An aspartate set among the mostly nonpolar side chains of a helix marks the binding site on the target, an ApeI dehydratase-like domain-containing protein from Pseudoalteromonas luteoviolacea.

Target sequence: MNKEIKIPESQVVTENQQEVVLQLSITADVMYFQGHFPNAPVLPGVVLLDWAVQFAQRYFPFFSAHVMEVQALKFQKVIHPNSQVILNLNKSGDNKVVFRYHSCEGLHGAGRLLF

Starting minibinder, 63 residues: PPDEEVEVEVEEEENENGIRLVLTMPLKQRGRALLASQDRLDRVRERAKEKGLPPEVTIRFTN

Here is the predicted structure of the unmutated complex.
């Protein structure tokens, strides 16, 4: 049906009402590496944000189906194809989630989502 | 022309305390708006490195 990889394969490391920790396998066939950039593939930073929204909605159902604001957004170390990355999602109250992507290379991206 | 695809409102302040960036973009076209903003985000990150302080970035989505 859908043959393009739009979101990485994930394994749950921790899951409770407050926190979700995922191991992400970001393979070279993730579609967002295409054309970004020839000879130096890197994951666009905005893709990390979009994935964090999708995972937050999957694991923390909220009354609002839409993210309304992102605060304290940070992008640091780029992500190359075939990387293993940890995503932390921490819920705060009914409508906030703090996300953080990290690996042995350091921090890749972080922010706070308001739903 | 790339700026015709979606409208993103930009508020940017640069001073001795660093760079603050607020992007306001339509919720209905979030994907396009985010992609259209990638270059600006990259440039702000590079300018912030020169100051030694990470930029403060907020994105607001509108109906």
């Amino acid at each position: 049906m859908n043959k393009e990889i739009k979101i990485p394969e994930s394994q749950v490391v921790t899951e409770n009402q407050q926190e979700v920790v995922l191991q992400l396998s970001i393979t070279a066939d993730v579609m967002y590496f295409q054309g970004h950039f020839p000879n130096a593939p890197v994951l666009p930073g905005v893709v990390l944000l979009d994935w964090a929204v999708q995972f937050a909605q999957r694991y923390f159902p909220f009354f609002s189906a839409h993210v309304m604001e992102v605060q304290a957004l940070k992008f640091q170390k780029v992500i190359h194809p075939n990387s293993q990355v940890i995503l932390n999602l921490n819920k705060s109250g009914d409508n906030k989630v703090v996300f953080r992507y990290h690996s042995c290379e350091g921090l890749h991206g972080a922010g706070r989502l308001l739903f | 022309p790339p700026d015709e695809e979606v409208e993103v409102e930009v508020e940017e302040e640069e001073n001795e305390n660093g760079i603050r960036l607020v992007l306001t973009m339509p919720l209905k076209q979030r994907g396009r708006a985010l992609l259209a903003s990638q270059d600006r985000l990259d440039r702000v990150r590079e300018r912030a490195k020169e100051k030694g302080l990470p930029p403060e970035v907020t994105i607001r989505f509108t109906n």

Every structure and binding effect described here is computed rather than measured. In the starting model, the binder's helix lies against target Val46, Leu49 and that aspartate, Asp50, while its third strand pairs with the target backbone from Met68 to Leu73. Each candidate makes one swap in the working design, meaning the best design so far.

## Candidate 1: G31R

Gly31, in the binder's helix, has no steady contact with the target. G31R is predicted to be strongly stabilizing for binding and enters the working design. Arg31 forms a salt bridge with target Asp50, and binder Arg30, Leu34 and Leu35 gain contacts with target Val53, Asp50 and Tyr32, respectively. Charge pairing probably helps, and replacing a flexible glycine may also steady the helix.

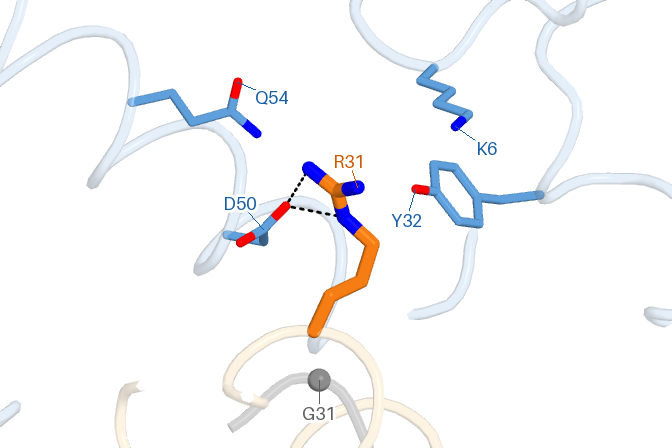
G31R near target Tyr32, Asp50 and Gln54, with the old residue gray, the new side chain orange and target residues blue. Only one of the repeated predictions is pictured each time, with dashes for its possible hydrogen bonds; the text counts only contacts that most of the models share.

## Candidate 2: L27M

Binder Leu27 sits in a loop against target His66. After L27M, the modelled binder holds the target more loosely than the working design does. Met27 touches target Val67 as well as His66, but binder Leu34 loses target Asp50. The longer side chain may nudge the neighboring helix out of position.

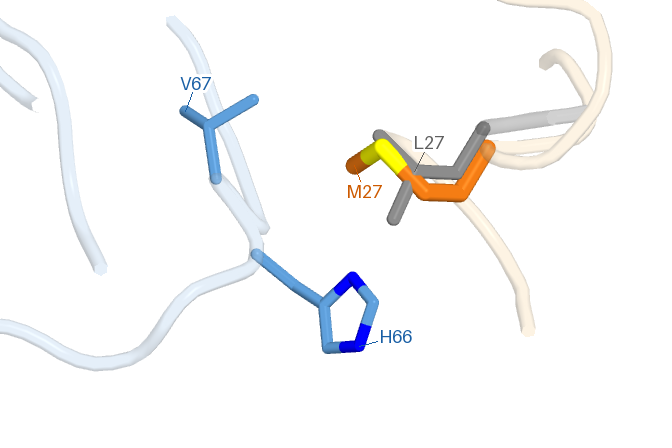
L27M beside target His66 and Val67.

## Candidate 3: L34H

Leu34, in the binder's helix, rests on target Val46, Leu49 and Asp50. Carrying L34H, the binder is predicted to interact far more weakly than the working design. It cannot be placed reliably, so its contacts are unknown. A polar imidazole probably suits this largely nonpolar patch poorly.

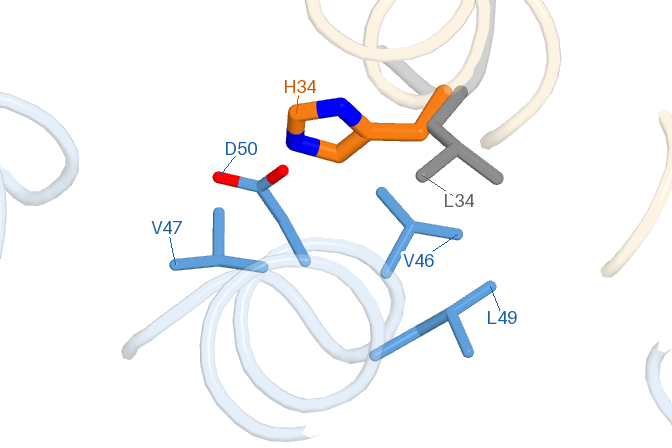
L34H with target Val46, Val47, Leu49 and Asp50.

## Candidate 4: L41V

Further along the binder's helix, Leu41 only grazes target Val46 and Phe75. Following L41V, predicted binding is reduced. Val41 does lie against Phe75, so the contacts do not explain the loss. Valine's branching next to the backbone, generally unfavorable in helices, may contribute.

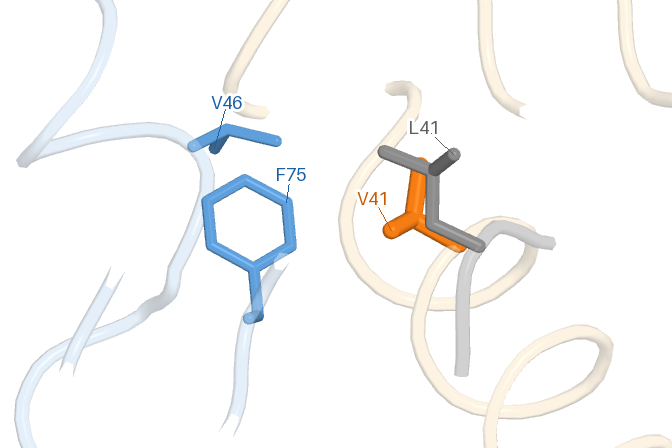
L41V near target Val46 and Phe75.

## Candidate 5: I59R

Ile59, in the binder's third strand, pairs its backbone with target Val70 and lays its side chain against Val70 and Leu73. The computed verdict on I59R is strongly destabilizing for binding. No dependable arrangement of the complex emerges, plausibly because a long, charged side chain is costly to bury among nonpolar ones.

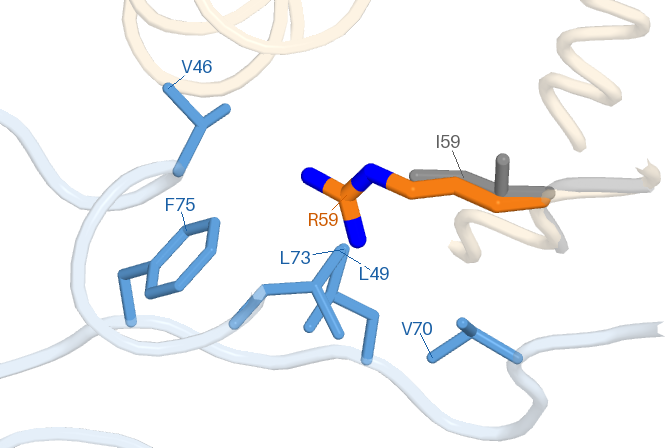
I59R laid onto the earlier design's pose, with target Val46, Leu49, Val70, Leu73 and Phe75.

## Candidate 6: I59F

I59F puts an aromatic ring where binder Ile59 meets target Val70 and Leu73. After this swap, the binder is expected to hold on more loosely than the working design. Phe59 keeps the backbone hydrogen bond and the packing, and adds target Leu49. The extra contact brings no benefit, perhaps because the ring crowds the paired strands.

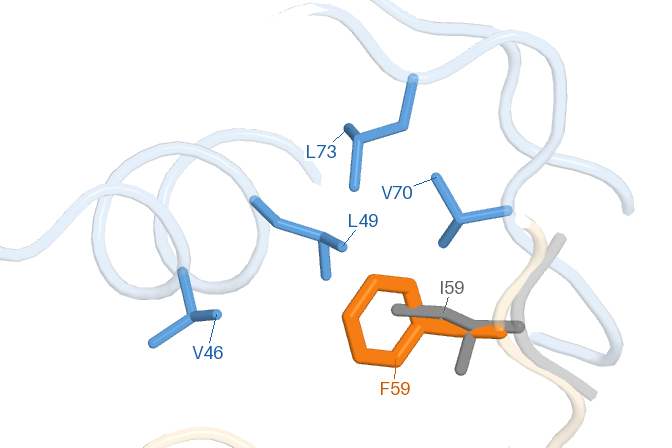
I59F among target Val46, Leu49, Val70 and Leu73.

## Candidate 7: V10E

Val10, in the binder's first strand, makes no lasting target contact. Carrying V10E, the binder forms a predicted interaction that roughly matches the working design's, and the swap is not kept. Glu10 is also away from the target, which likely explains the indifference.

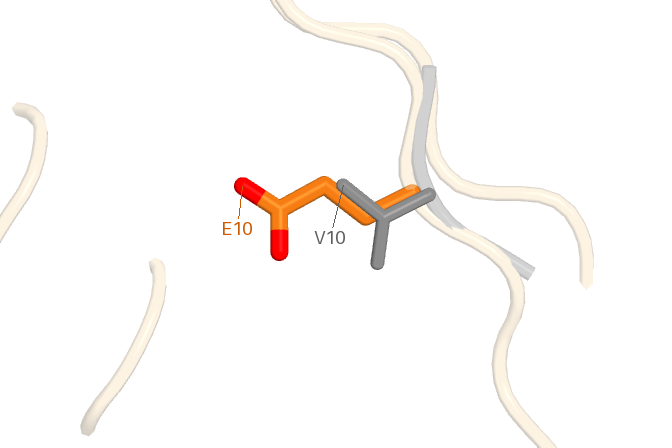
V10E, with no target residue close enough to be drawn.

## Candidate 8: R45F

In the working design, Arg45 of the binder's helix leans on target Phe75. Following R45F, predicted binding is enhanced, and the swap is carried forward alongside G31R. Phe45 lies across target Leu73, Lys74 and Phe75, and binder Leu41 now settles against Phe75. An aromatic ring probably covers this mostly nonpolar surface better than a flexible, charged arginine.

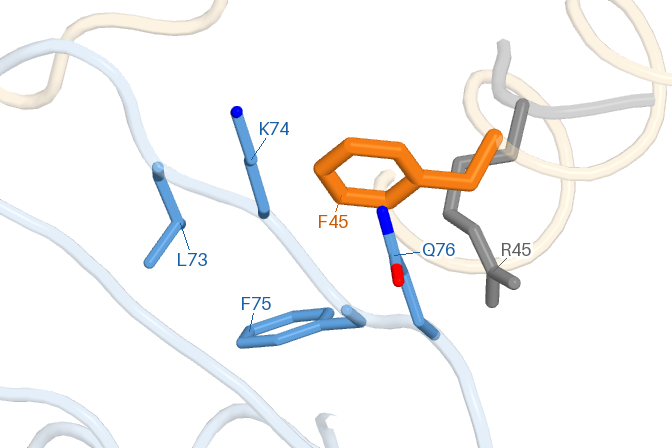
R45F beside target Leu73, Lys74 and Phe75.

## Candidate 9: F61M

Phe61, in the binder's third strand, contacts target Val67, Met68 and Val70 and pairs with the Met68 backbone. F61M is predicted to be destabilizing for binding. Met61 keeps the pairing but loses Val70. Binder Gln38 gains a hydrogen bond to target His36, yet binder Leu34 leaves target Val46 and Asp50, and binder Leu35 leaves target Tyr32. The broad, rigid ring may help seat both strand and helix.

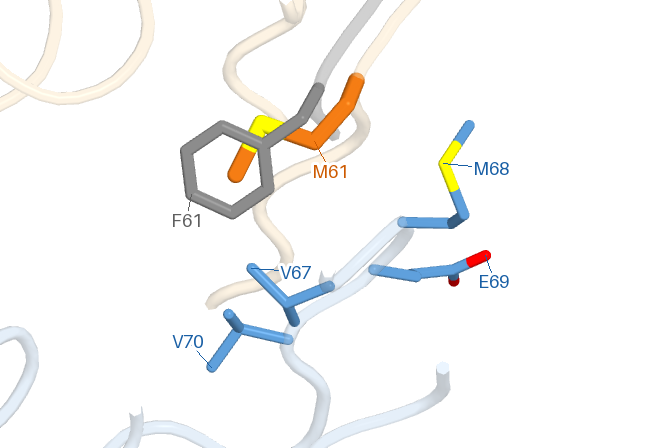
F61M with target Val67, Met68, Glu69 and Val70.

## Candidate 10: L27F

L27F enlarges the binder loop residue that touches target His66. After the swap, the modelled grip on the target is looser than the working design's. Phe27 adds target Val67, while binder Arg30 loses target Val53 and binder Leu34 loses target Asp50. As with methionine, reaching Val67 may come at the expense of the helix's fit.

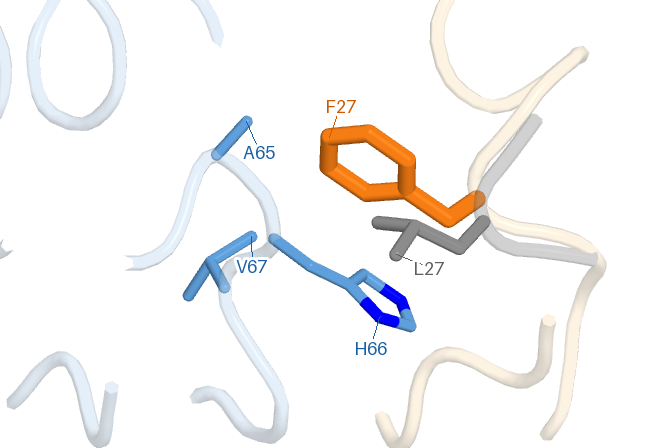
L27F near target Ala65, His66 and Val67.

## Candidate 11: I59V

In the current working design, binder Ile59 contacts target Val70 through both backbone and side chain. Carrying I59V, the binder is predicted to match the working design, which retains isoleucine. Val59 makes the same contacts, suggesting that a slightly smaller branched, nonpolar residue suffices.

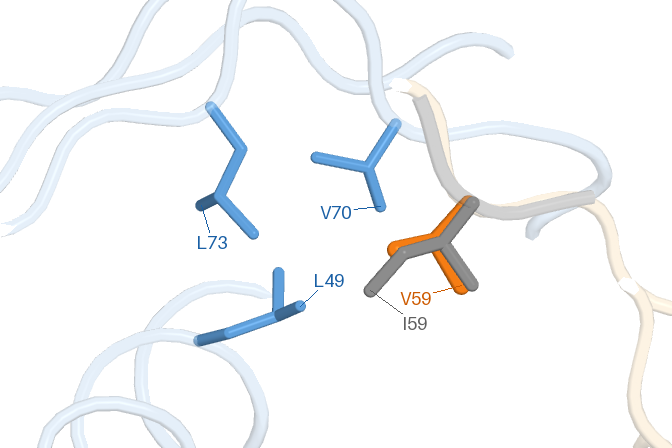
I59V with target Leu49, Val70 and Leu73.

## Candidate 12: L27K

L27K introduces a positive charge where binder Leu27 meets target His66. Following the swap, predicted binding is essentially unaltered, and leucine stays. Lys27 touches His66 without reaching Val67 or costing contacts elsewhere. Its hydrocarbon stem may stand in for leucine while its charged tip remains in water.

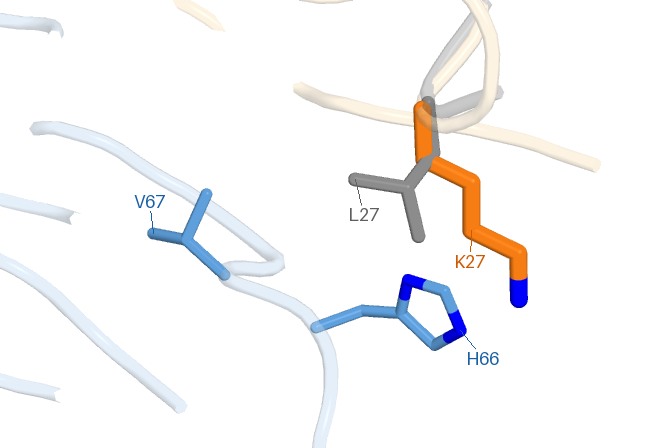
L27K beside target His66 and Val67.

## Candidate 13: I59N

I59N replaces binder Ile59, the strand partner of target Val70, with a polar residue of similar size. The predicted effect on binding is strongly destabilizing, and the binder finds no well-defined position on the target. Taken with arginine, this suggests that polar groups are poorly tolerated here, whether charged or not.

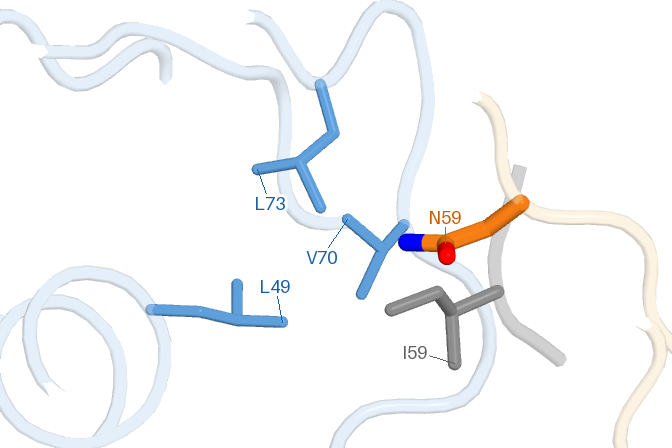
I59N with target Leu49, Val70 and Leu73.

## Candidate 14: L35F

Leu35, in the binder's helix, touches target Tyr32. After L35F, the binder is expected to hold on about as tightly as the working design, and the swap is left out. Phe35 adds target Val46 and Val47, and binder Gln38 hydrogen-bonds to target His36. However, binder Arg30 loses target Val53, and binder Leu34 loses target Val46 and Asp50. Gains and losses appear to cancel.

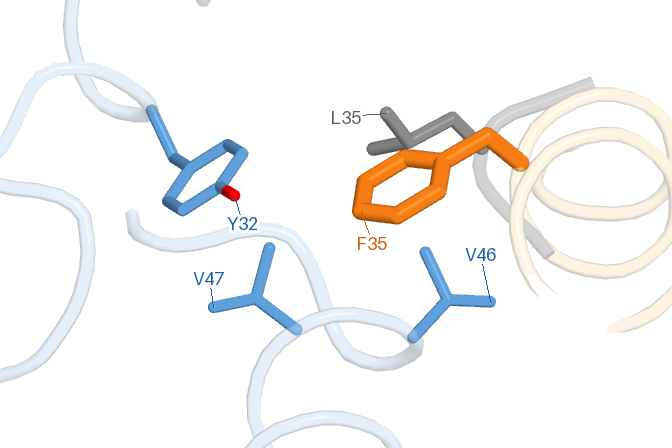
L35F near target Tyr32, Val46 and Val47.

## Candidate 15: L41E

Binder Leu41 now rests on target Phe75. Carrying L41E, the binder forms a far weaker computed interaction than the working design. Glu41 loses Phe75 and merely brushes target Val46, while binder Leu35 and Phe45 part from target Tyr32 and Leu73, respectively. A carboxylate probably pays heavily for shedding water beside these nonpolar groups.

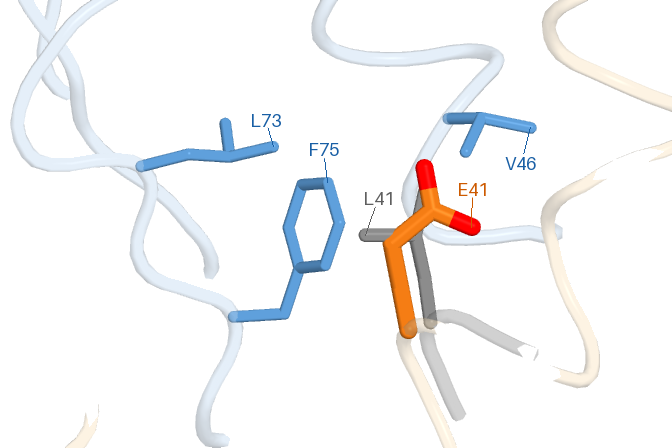
L41E with target Val46, Leu73 and Phe75.

## Candidate 16: V57L

Val57, in the binder's third strand, forms backbone hydrogen bonds with target Ala72 and Leu73 and nestles against Leu73. Following V57L, predicted binding is greatly reduced. Leu57 still touches Leu73 but loses the hydrogen bond to it. Binder Leu41 also leaves target Phe75, and binder Phe45 leaves Leu73. The longer side chain may pry both strand and helix away.

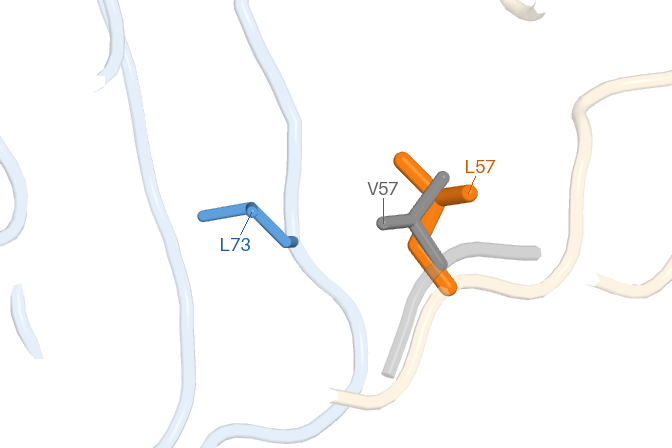
V57L against target Leu73.

## The final design

The best design overall is G31R/R45F. It is predicted to bind far better than the starting design, and its interface is modelled with confidence.

Final sequence: PPDEEVEVEVEEEENENGIRLVLTMPLKQRRRALLASQDRLDRVFERAKEKGLPPEVTIRFTN

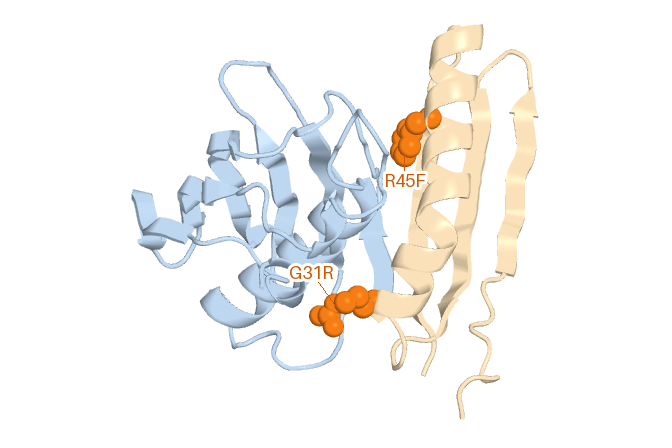
The final complex, with the target pale blue, the binder pale orange and the G31R/R45F side chains as orange spheres.

## What the predictions favor

The predictions favor a binder that pairs a strand with the target's Met68 to Leu73 segment and covers the adjacent nonpolar surface with a helix. The binder strand needs closely fitted hydrophobic residues: valine at 57, isoleucine or valine at 59 and phenylalanine at 61. Binder Arg60 adds a salt bridge to target Glu69, though no swap tests its value.

On the binder's helix, the models favor Arg31 joining Arg30 at target Asp50, leucine at 34 over target Val46 and Leu49, and Leu41 and Phe45 against target Phe75. Binder position 35 accepts leucine or phenylalanine, and position 27 accepts leucine or lysine.

The models argue most strongly against polar or charged residues at binder positions 34, 41 and 59, and against leucine at 57. They also disfavor valine at 41, methionine at 61, phenylalanine at 59, and methionine or phenylalanine at 27. At 59 and 27, those side chains touch more of the target yet lower predicted binding, so an added contact is no guarantee of a better fit.